# Side-chain swaps in a minibinder against endoribonuclease YbeY

The target is endoribonuclease YbeY from Alphaproteobacteria.

Target sequence: MSVEIDVIIDSNLWQALPQADAIVRRAIAAAAIHSGSSKGTPEVAIMLTDDADIRILNRQWRKIDKATNVLSFPATPMPGAPAESLGDIAIAFETLQREASDEGKPFENHLSHLAVHGFLHLVGYDHENDEDAEEMESLERKVLADLDIPDPYFP

Starting binder: MEGMTKEELIREIEEGVERIIAYSPSRKLAKDLREFLEEVKGYDKKELIKLLKEYEEALKEVEENPKAYV

In silico complex, binder last:
Amino acid sequence: MSVEIDVIIDSNLWQALPQADAIVRRAIAAAAIHSGSSKGTPEVAIMLTDDADIRILNRQWRKIDKATNVLSFPATPMPGAPAESLGDIAIAFETLQREASDEGKPFENHLSHLAVHGFLHLVGYDHENDEDAEEMESLERKVLADLDIPDPYFP
Amino acid sequence: MEGMTKEELIREIEEGVERIIAYSPSRKLAKDLREFLEEVKGYDKKELIKLLKEYEEALKEVEENPKAYV
């Protein structure tokens, strides 16, 4: 599918990566191509934020009072909202940076992976059992390969 | 609901919308819904009753099933 992407920079930490807007747009567009068809042009918003903000969201929506790397918030249909909204994604700079460093991968590649991962949740993929996790990870690898990004799950 | 005035119905819709906005991280959604509320003021009572029921269902969904995935 083709999607409209709204990128919101909510933390000045992202000044360290001025290309972040372009990176996440490219990643989400690639994930959307692999995600089947939709009528119209669905919309997604992605917030590039920090650990402090995502911790508040995580506590509020998941009752877990700590930062995480990415959160996805699927849209609830309602009058007055865009009919084609998929929802929102939030990505935390410090957790992303730490994970990329710990795993020895480029920051930009890990950012792309988290954006793809977050988008796949908005279109209904999950990883709550081994079969669903394998399906989602297989799709993530395929999308990232199209972006010339190495398999994030390869030891 | 049929016993309510248009003004009372609009107020209930506005309250429902503000509670939905409180459950969303999206400034865009908040803006879109608030702009829609201005259009709602021109609706007749039958339309307002239907709309209030739709927002009550949406609010119930977001309050009972807050969805955030990692």

All structures and binding outcomes described here are computed predictions, not measurements.

## Alanine in place of Tyr55

Alanine in place of Tyr55, in the binder's third helix, is predicted to be very harmful. The tyrosine lies against target Pro79 and hydrogen-bonds to its backbone. A methyl group can replace neither the ring nor the hydroxyl, which may be why the mutant cannot be placed reliably on the target.

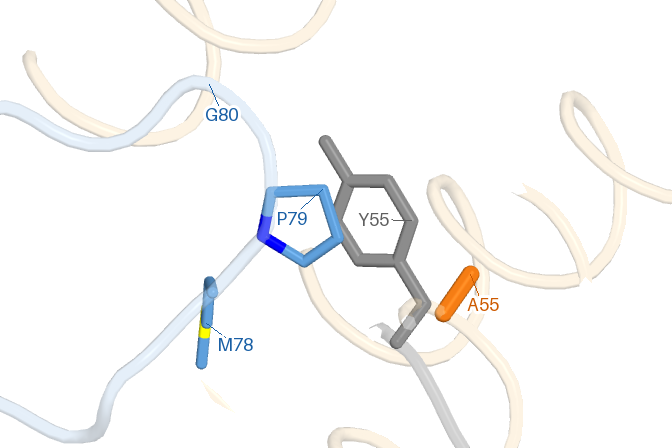
Alanine (orange) in place of binder Tyr55 (gray), with target Met78, Pro79 and Gly80 in blue. Only one of the repeated predictions is pictured each time, with dashes for its possible hydrogen bonds; the text goes by what most predictions agree on, which may be fewer bonds.

## Methionine in place of Leu51, aspartate in place of Ala68

This mutant, with methionine in place of Leu51 in helix 3 and aspartate in place of Ala68 in the binder's tail, is predicted to bind worse. Ala68 nestles against target Trp61, Arg62 and Phe73, whereas aspartate finds no lasting partner. Methionine only grazes target Pro79, where leucine rested, and the binder shifts. A charge probably suits the aromatic patch poorly, but either swap could be responsible.

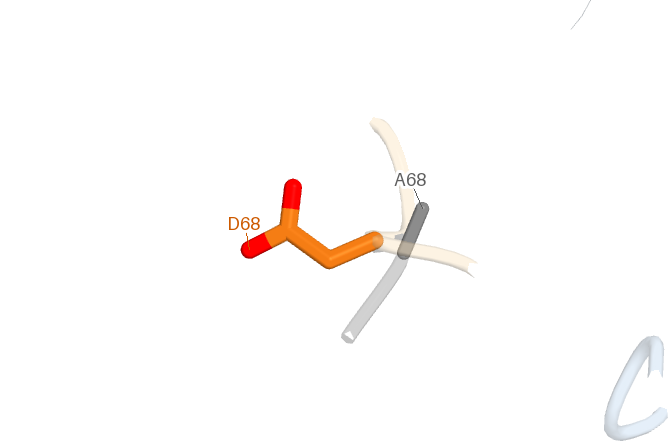
Aspartate in place of binder Ala68, with the old binder overlaid on the new pose.

## Phenylalanine in place of Pro25

Phenylalanine in place of Pro25, in the loop after the binder's first helix, gives a predicted gain. Proline touches target Trp61 and Phe73. The new ring leaves Trp61 and lies against target Met47, Leu57, Phe73, Asp88, Ile89 and Ala90, while its backbone hydrogen-bonds to Asp88. Binder Ser24, Ser26 and Arg27 gain hydrogen bonds to target Asp88, Glu43 and Asp6, respectively. Covering this largely hydrophobic patch seems to seat the whole loop, and the mutant becomes the parent sequence.

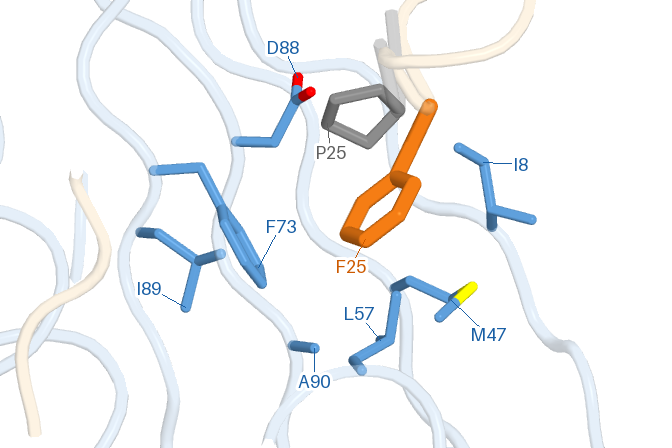
Phenylalanine in place of binder Pro25, old binder overlaid on the new pose, among target Met47, Leu57, Phe73 and Asp88.

## Tyrosine in place of Arg27, serine in place of Val70

With tyrosine in place of Arg27 in helix 2 and serine in place of the binder's terminal Val70, the predicted effect is negative. Tyrosine reaches target Ile8 but gives up arginine's salt bridge to target Asp6 and hydrogen bond to the Val7 backbone. Serine keeps the backbone bonds to target His117, His121 and His127 and adds others, including one to Thr68. The lost charge pair is a plausible cause, though it is not isolated.

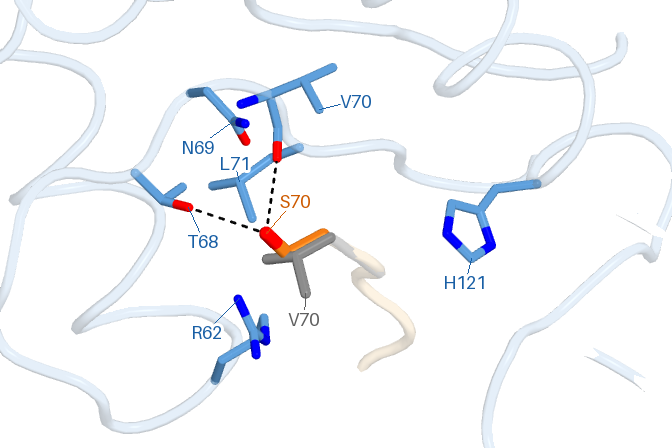
Serine in place of binder Val70, near target Arg62, Thr68 and His121.

## Tyrosine in place of Pro66

Tyrosine in place of Pro66, in the binder's tail, brings a large predicted loss. It keeps proline's contact with target Trp61 and adds Phe73, yet binder Leu29 and Leu33 lose target Ala81, and Leu51 loses target Pro79. The local contacts do not explain the result; perhaps proline's rigidity helps position the tail.

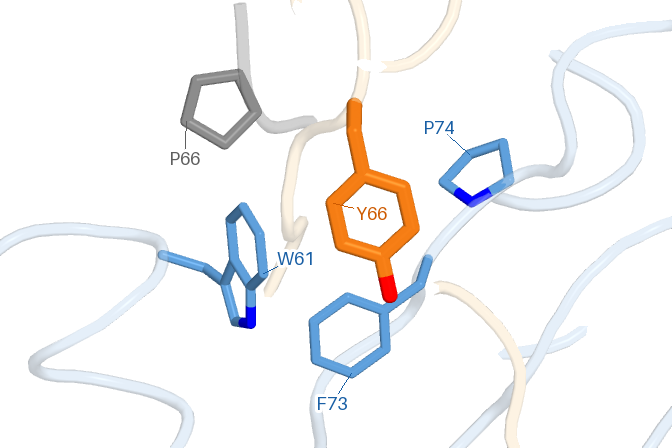
Tyrosine in place of binder Pro66, beside target Trp61, Phe73 and Pro74.

## Lysine in place of Tyr55

Lysine in place of binder Tyr55 is predicted to be harmful. It reaches target Met78, but both the packing and the hydrogen bond at target Pro79 disappear. As with alanine, the likely problem is the missing ring and hydroxyl, for which a flexible chain is a poor substitute.

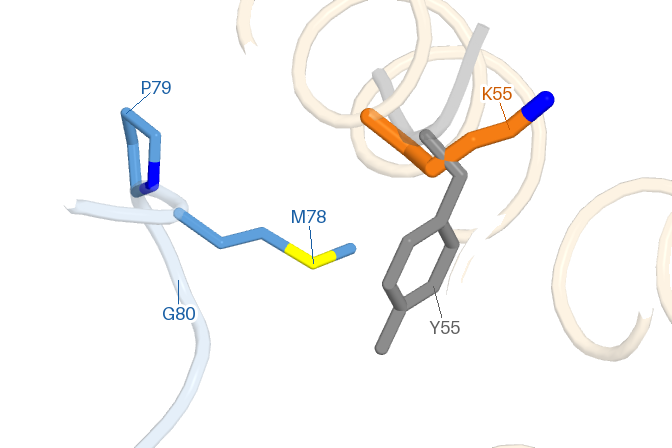
Lysine in place of binder Tyr55, by target Met78, Pro79 and Gly80.

## Asparagine in place of Val70

Asparagine in place of binder Val70 is predicted to be harmless, but is not carried forward. It trades contact with target Arg62 for hydrogen bonds to Thr68, Asn69 and the backbone of the target's own Val70. The backbone bonds to the target histidines persist, so the side chain may matter little. That also casts more suspicion on the earlier Arg27 swap.

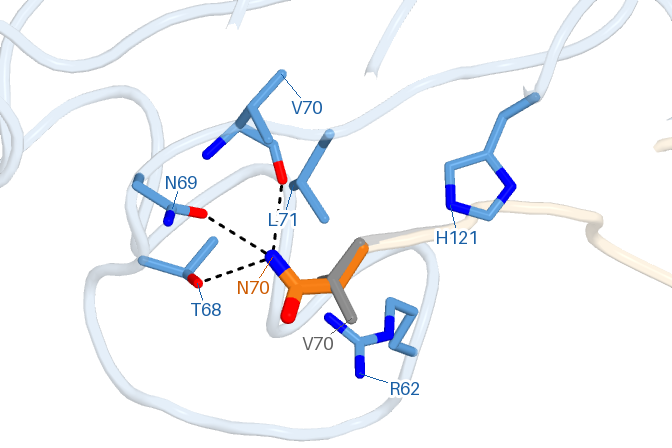
Asparagine in place of binder Val70, near target Thr68, Asn69 and His121.

## Isoleucine in place of Leu33

Isoleucine in place of Leu33, in the binder's second helix, makes no real predicted difference. Leucine touches target Gly80 and Ala81, while isoleucine touches Met78 and Ala81. Either hydrophobic shape apparently serves against this loop, and the parent sequence keeps leucine.

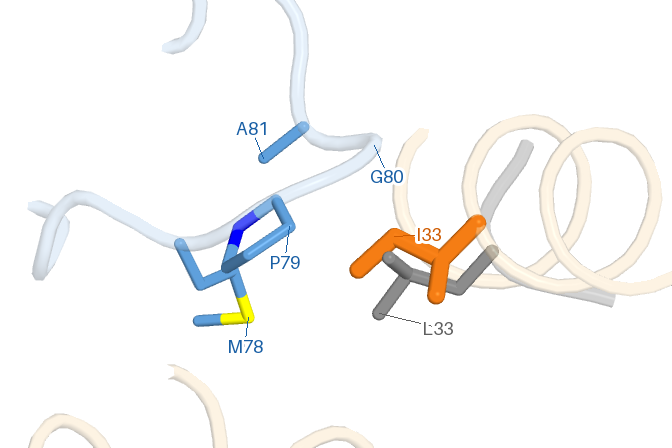
Isoleucine in place of binder Leu33, facing target Met78, Gly80 and Ala81.

## Tyrosine in place of Ile20

The predicted effect of tyrosine in place of Ile20, in the binder's first helix, is neutral. Both residues rest on target Met78, and tyrosine adds a hydrogen bond to the backbone of target Thr76. That bond may merely repay the cost of displacing water. The parent sequence is unchanged.

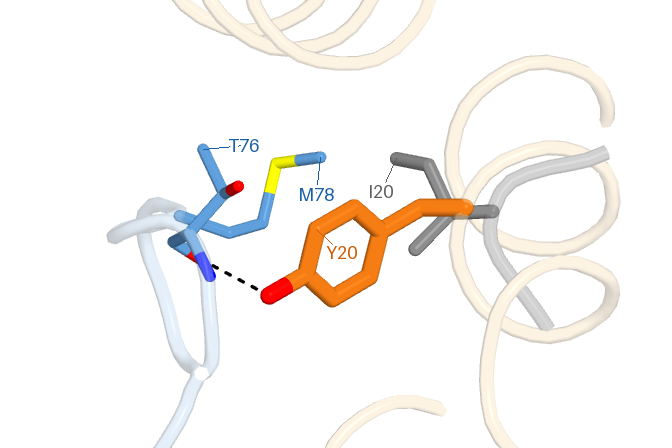
Tyrosine in place of binder Ile20, with target Thr76 and Met78.

## Arginine in place of Ser24, leucine in place of Val62

Arginine in place of Ser24 in the binder's first loop, together with leucine in place of Val62 in helix 3, is predicted to be helpful. Serine hydrogen-bonds to target Asp88; arginine lies along that residue, forms a salt bridge with it and bonds to target Ser85. Leucine keeps valine's contact with target Trp61 but loses Thr76. The new charge pair is an attractive explanation, although neither swap is tested alone. Both enter the parent sequence.

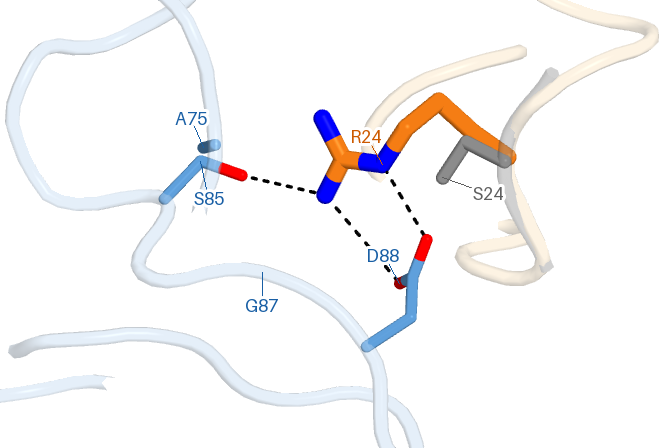
Arginine in place of binder Ser24, near target Ser85 and Asp88.

## Proline in place of Phe25, alanine in place of Asp32

A mutant with proline in place of Phe25 and alanine in place of Asp32, in helix 2, is predicted to bind much worse. Alanine still touches target Pro82, as aspartate did. Proline, however, has no stable hold on the hydrophobic patch, and binder Arg24 and Ser26 lose their bonds to target Ser85 and Glu43. The contacts implicate position 25 without clearing the other swap.

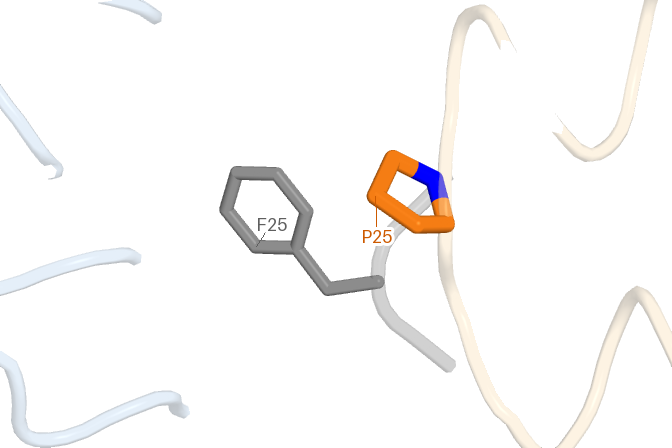
Proline in place of binder Phe25, with the old binder overlaid on the new pose.

## Tryptophan in place of Glu54

Tryptophan in place of Glu54, in the binder's third helix, leaves predicted binding about the same. It spreads across target Pro77, Met78 and Pro79, where glutamate meets only Pro79. Small contact losses elsewhere may offset the wider coverage, and the swap is not kept.

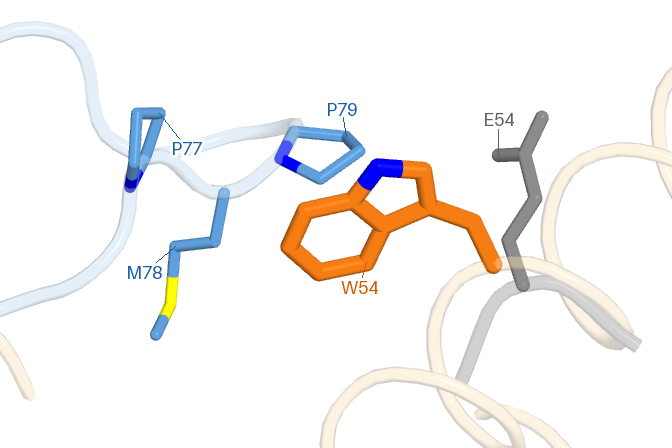
Tryptophan in place of binder Glu54, beside target Pro77, Met78 and Pro79.

## Proline in place of Phe25

On its own, proline in place of binder Phe25 causes a large predicted loss. This time it touches target Met47, Leu57, Phe73 and Asp88, but misses Ile89 and Ala90 and makes no backbone bond to Asp88. The neighboring bonds to target Ser85 and Glu43 again vanish. Proline's short reach and missing amide hydrogen could both contribute, and the damage needs no change at binder Asp32.

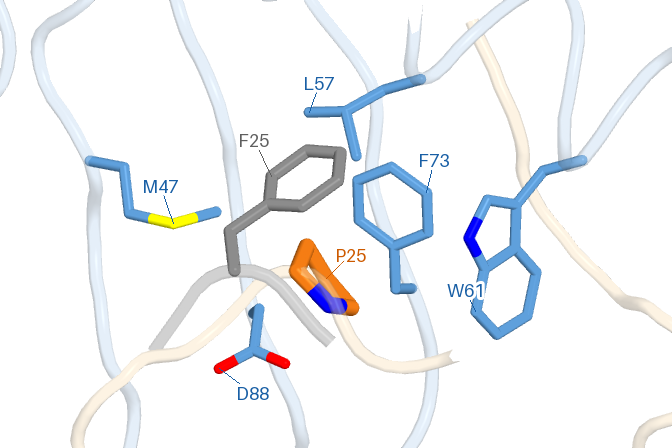
Proline in place of binder Phe25, old binder overlaid on the new pose, with target Met47, Leu57, Phe73 and Asp88.

## Glycine in place of Ala58

Glycine in place of Ala58, in the binder's third helix, is predicted to be harmless. Alanine only brushes target Met78, and glycine is similarly marginal against Thr76 and Met78, so there seems little to lose. Alanine stays in the parent sequence.

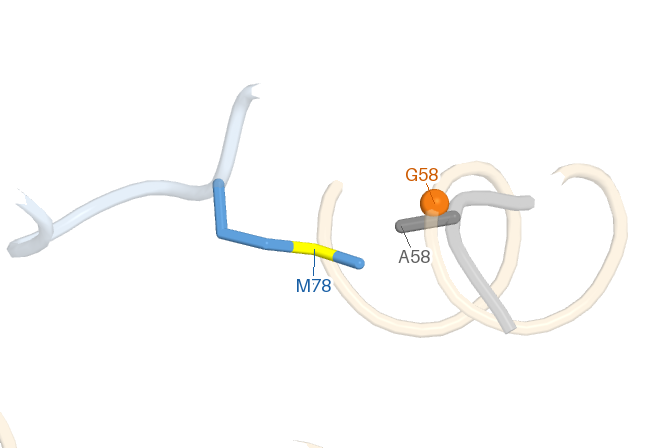
Glycine in place of binder Ala58, next to target Met78.

## Tyrosine in place of Ile20, alongside Arg24 and Leu62

In the current parent sequence, tyrosine in place of Ile20 has a positive predicted effect and is kept. Like isoleucine it contacts target Met78, now without the Thr76 bond. Binder Tyr55, Ala58 and Leu59 also close around that methionine, while Glu54 loses target Pro79. Better burial of Met78 may explain the gain. The same swap was neutral before Arg24 and Leu62 arrived, so its value appears to depend on context.

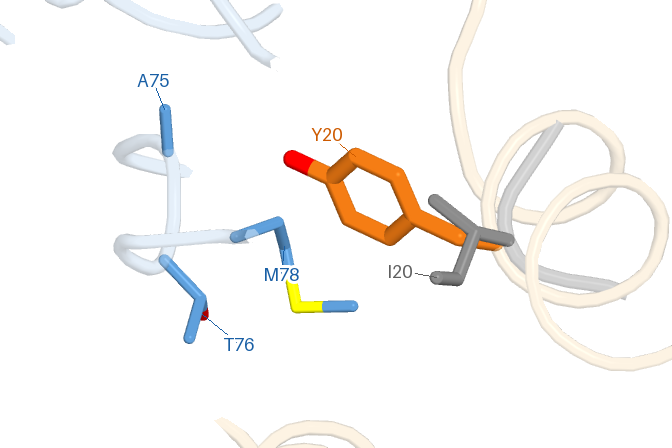
Tyrosine in place of binder Ile20, with target Ala75, Thr76 and Met78.

## Lysine in place of Leu33

Lysine in place of binder Leu33 is predicted to be severely harmful. Leucine's contacts with target Gly80 and Ala81 go unreplaced, and binder Leu29 and Asp32 let go of target Ala81 and Pro82. Since isoleucine is tolerated, the likely trouble is a charge facing this nonpolar loop.

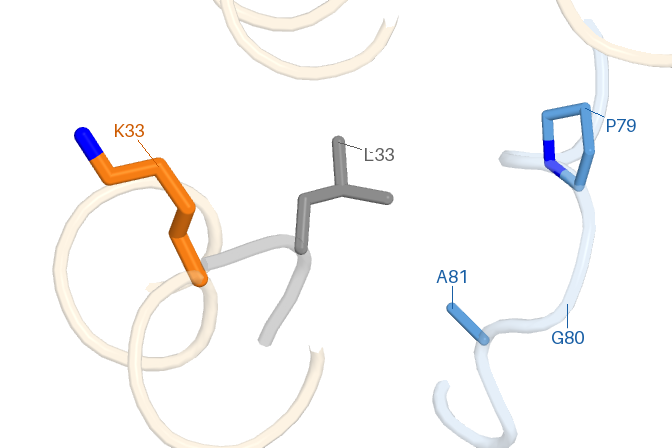
Lysine in place of binder Leu33, near target Pro79, Gly80 and Ala81.

## The final design

The best design carries Tyr20, Arg24, Phe25 and Leu62, and is predicted to bind far better than the start, with a confidently modelled interface.

Final binder: MEGMTKEELIREIEEGVERYIAYRFSRKLAKDLREFLEEVKGYDKKELIKLLKEYEEALKELEENPKAYV

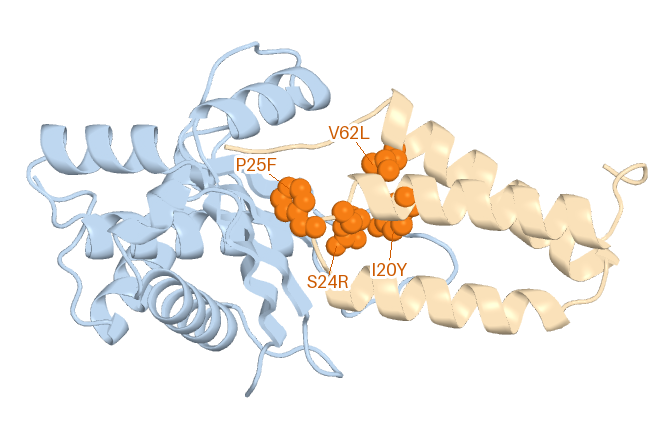
The final complex, with the target pale blue, the binder pale orange and the changed side chains as orange spheres.

## What YbeY wants from a binder

The predictions favor an aromatic ring at binder position 25, against the target patch of Met47, Leu57, Phe73, Ile89 and Ala90. Flanking arginines at 24 and 27 pair with target Asp88 and Asp6, though the evidence for each comes from double swaps.

The target loop from Met78 to Pro82 appears to prefer a mostly nonpolar cradle: binder Tyr55 for its ring and hydrogen bond, leucine or isoleucine at 33 and, in the final context, tyrosine at 20. The binder's tail fares best with Pro66 and probably a small, uncharged residue at 68 beside target Trp61, while position 70 holds the target histidines through its backbone and accepts valine or asparagine.

The predictions argue against proline at 25, lysine at 33, alanine or lysine at 55 and tyrosine at 66. Extra contacts alone, as at 54 and 70, bring no predicted gain.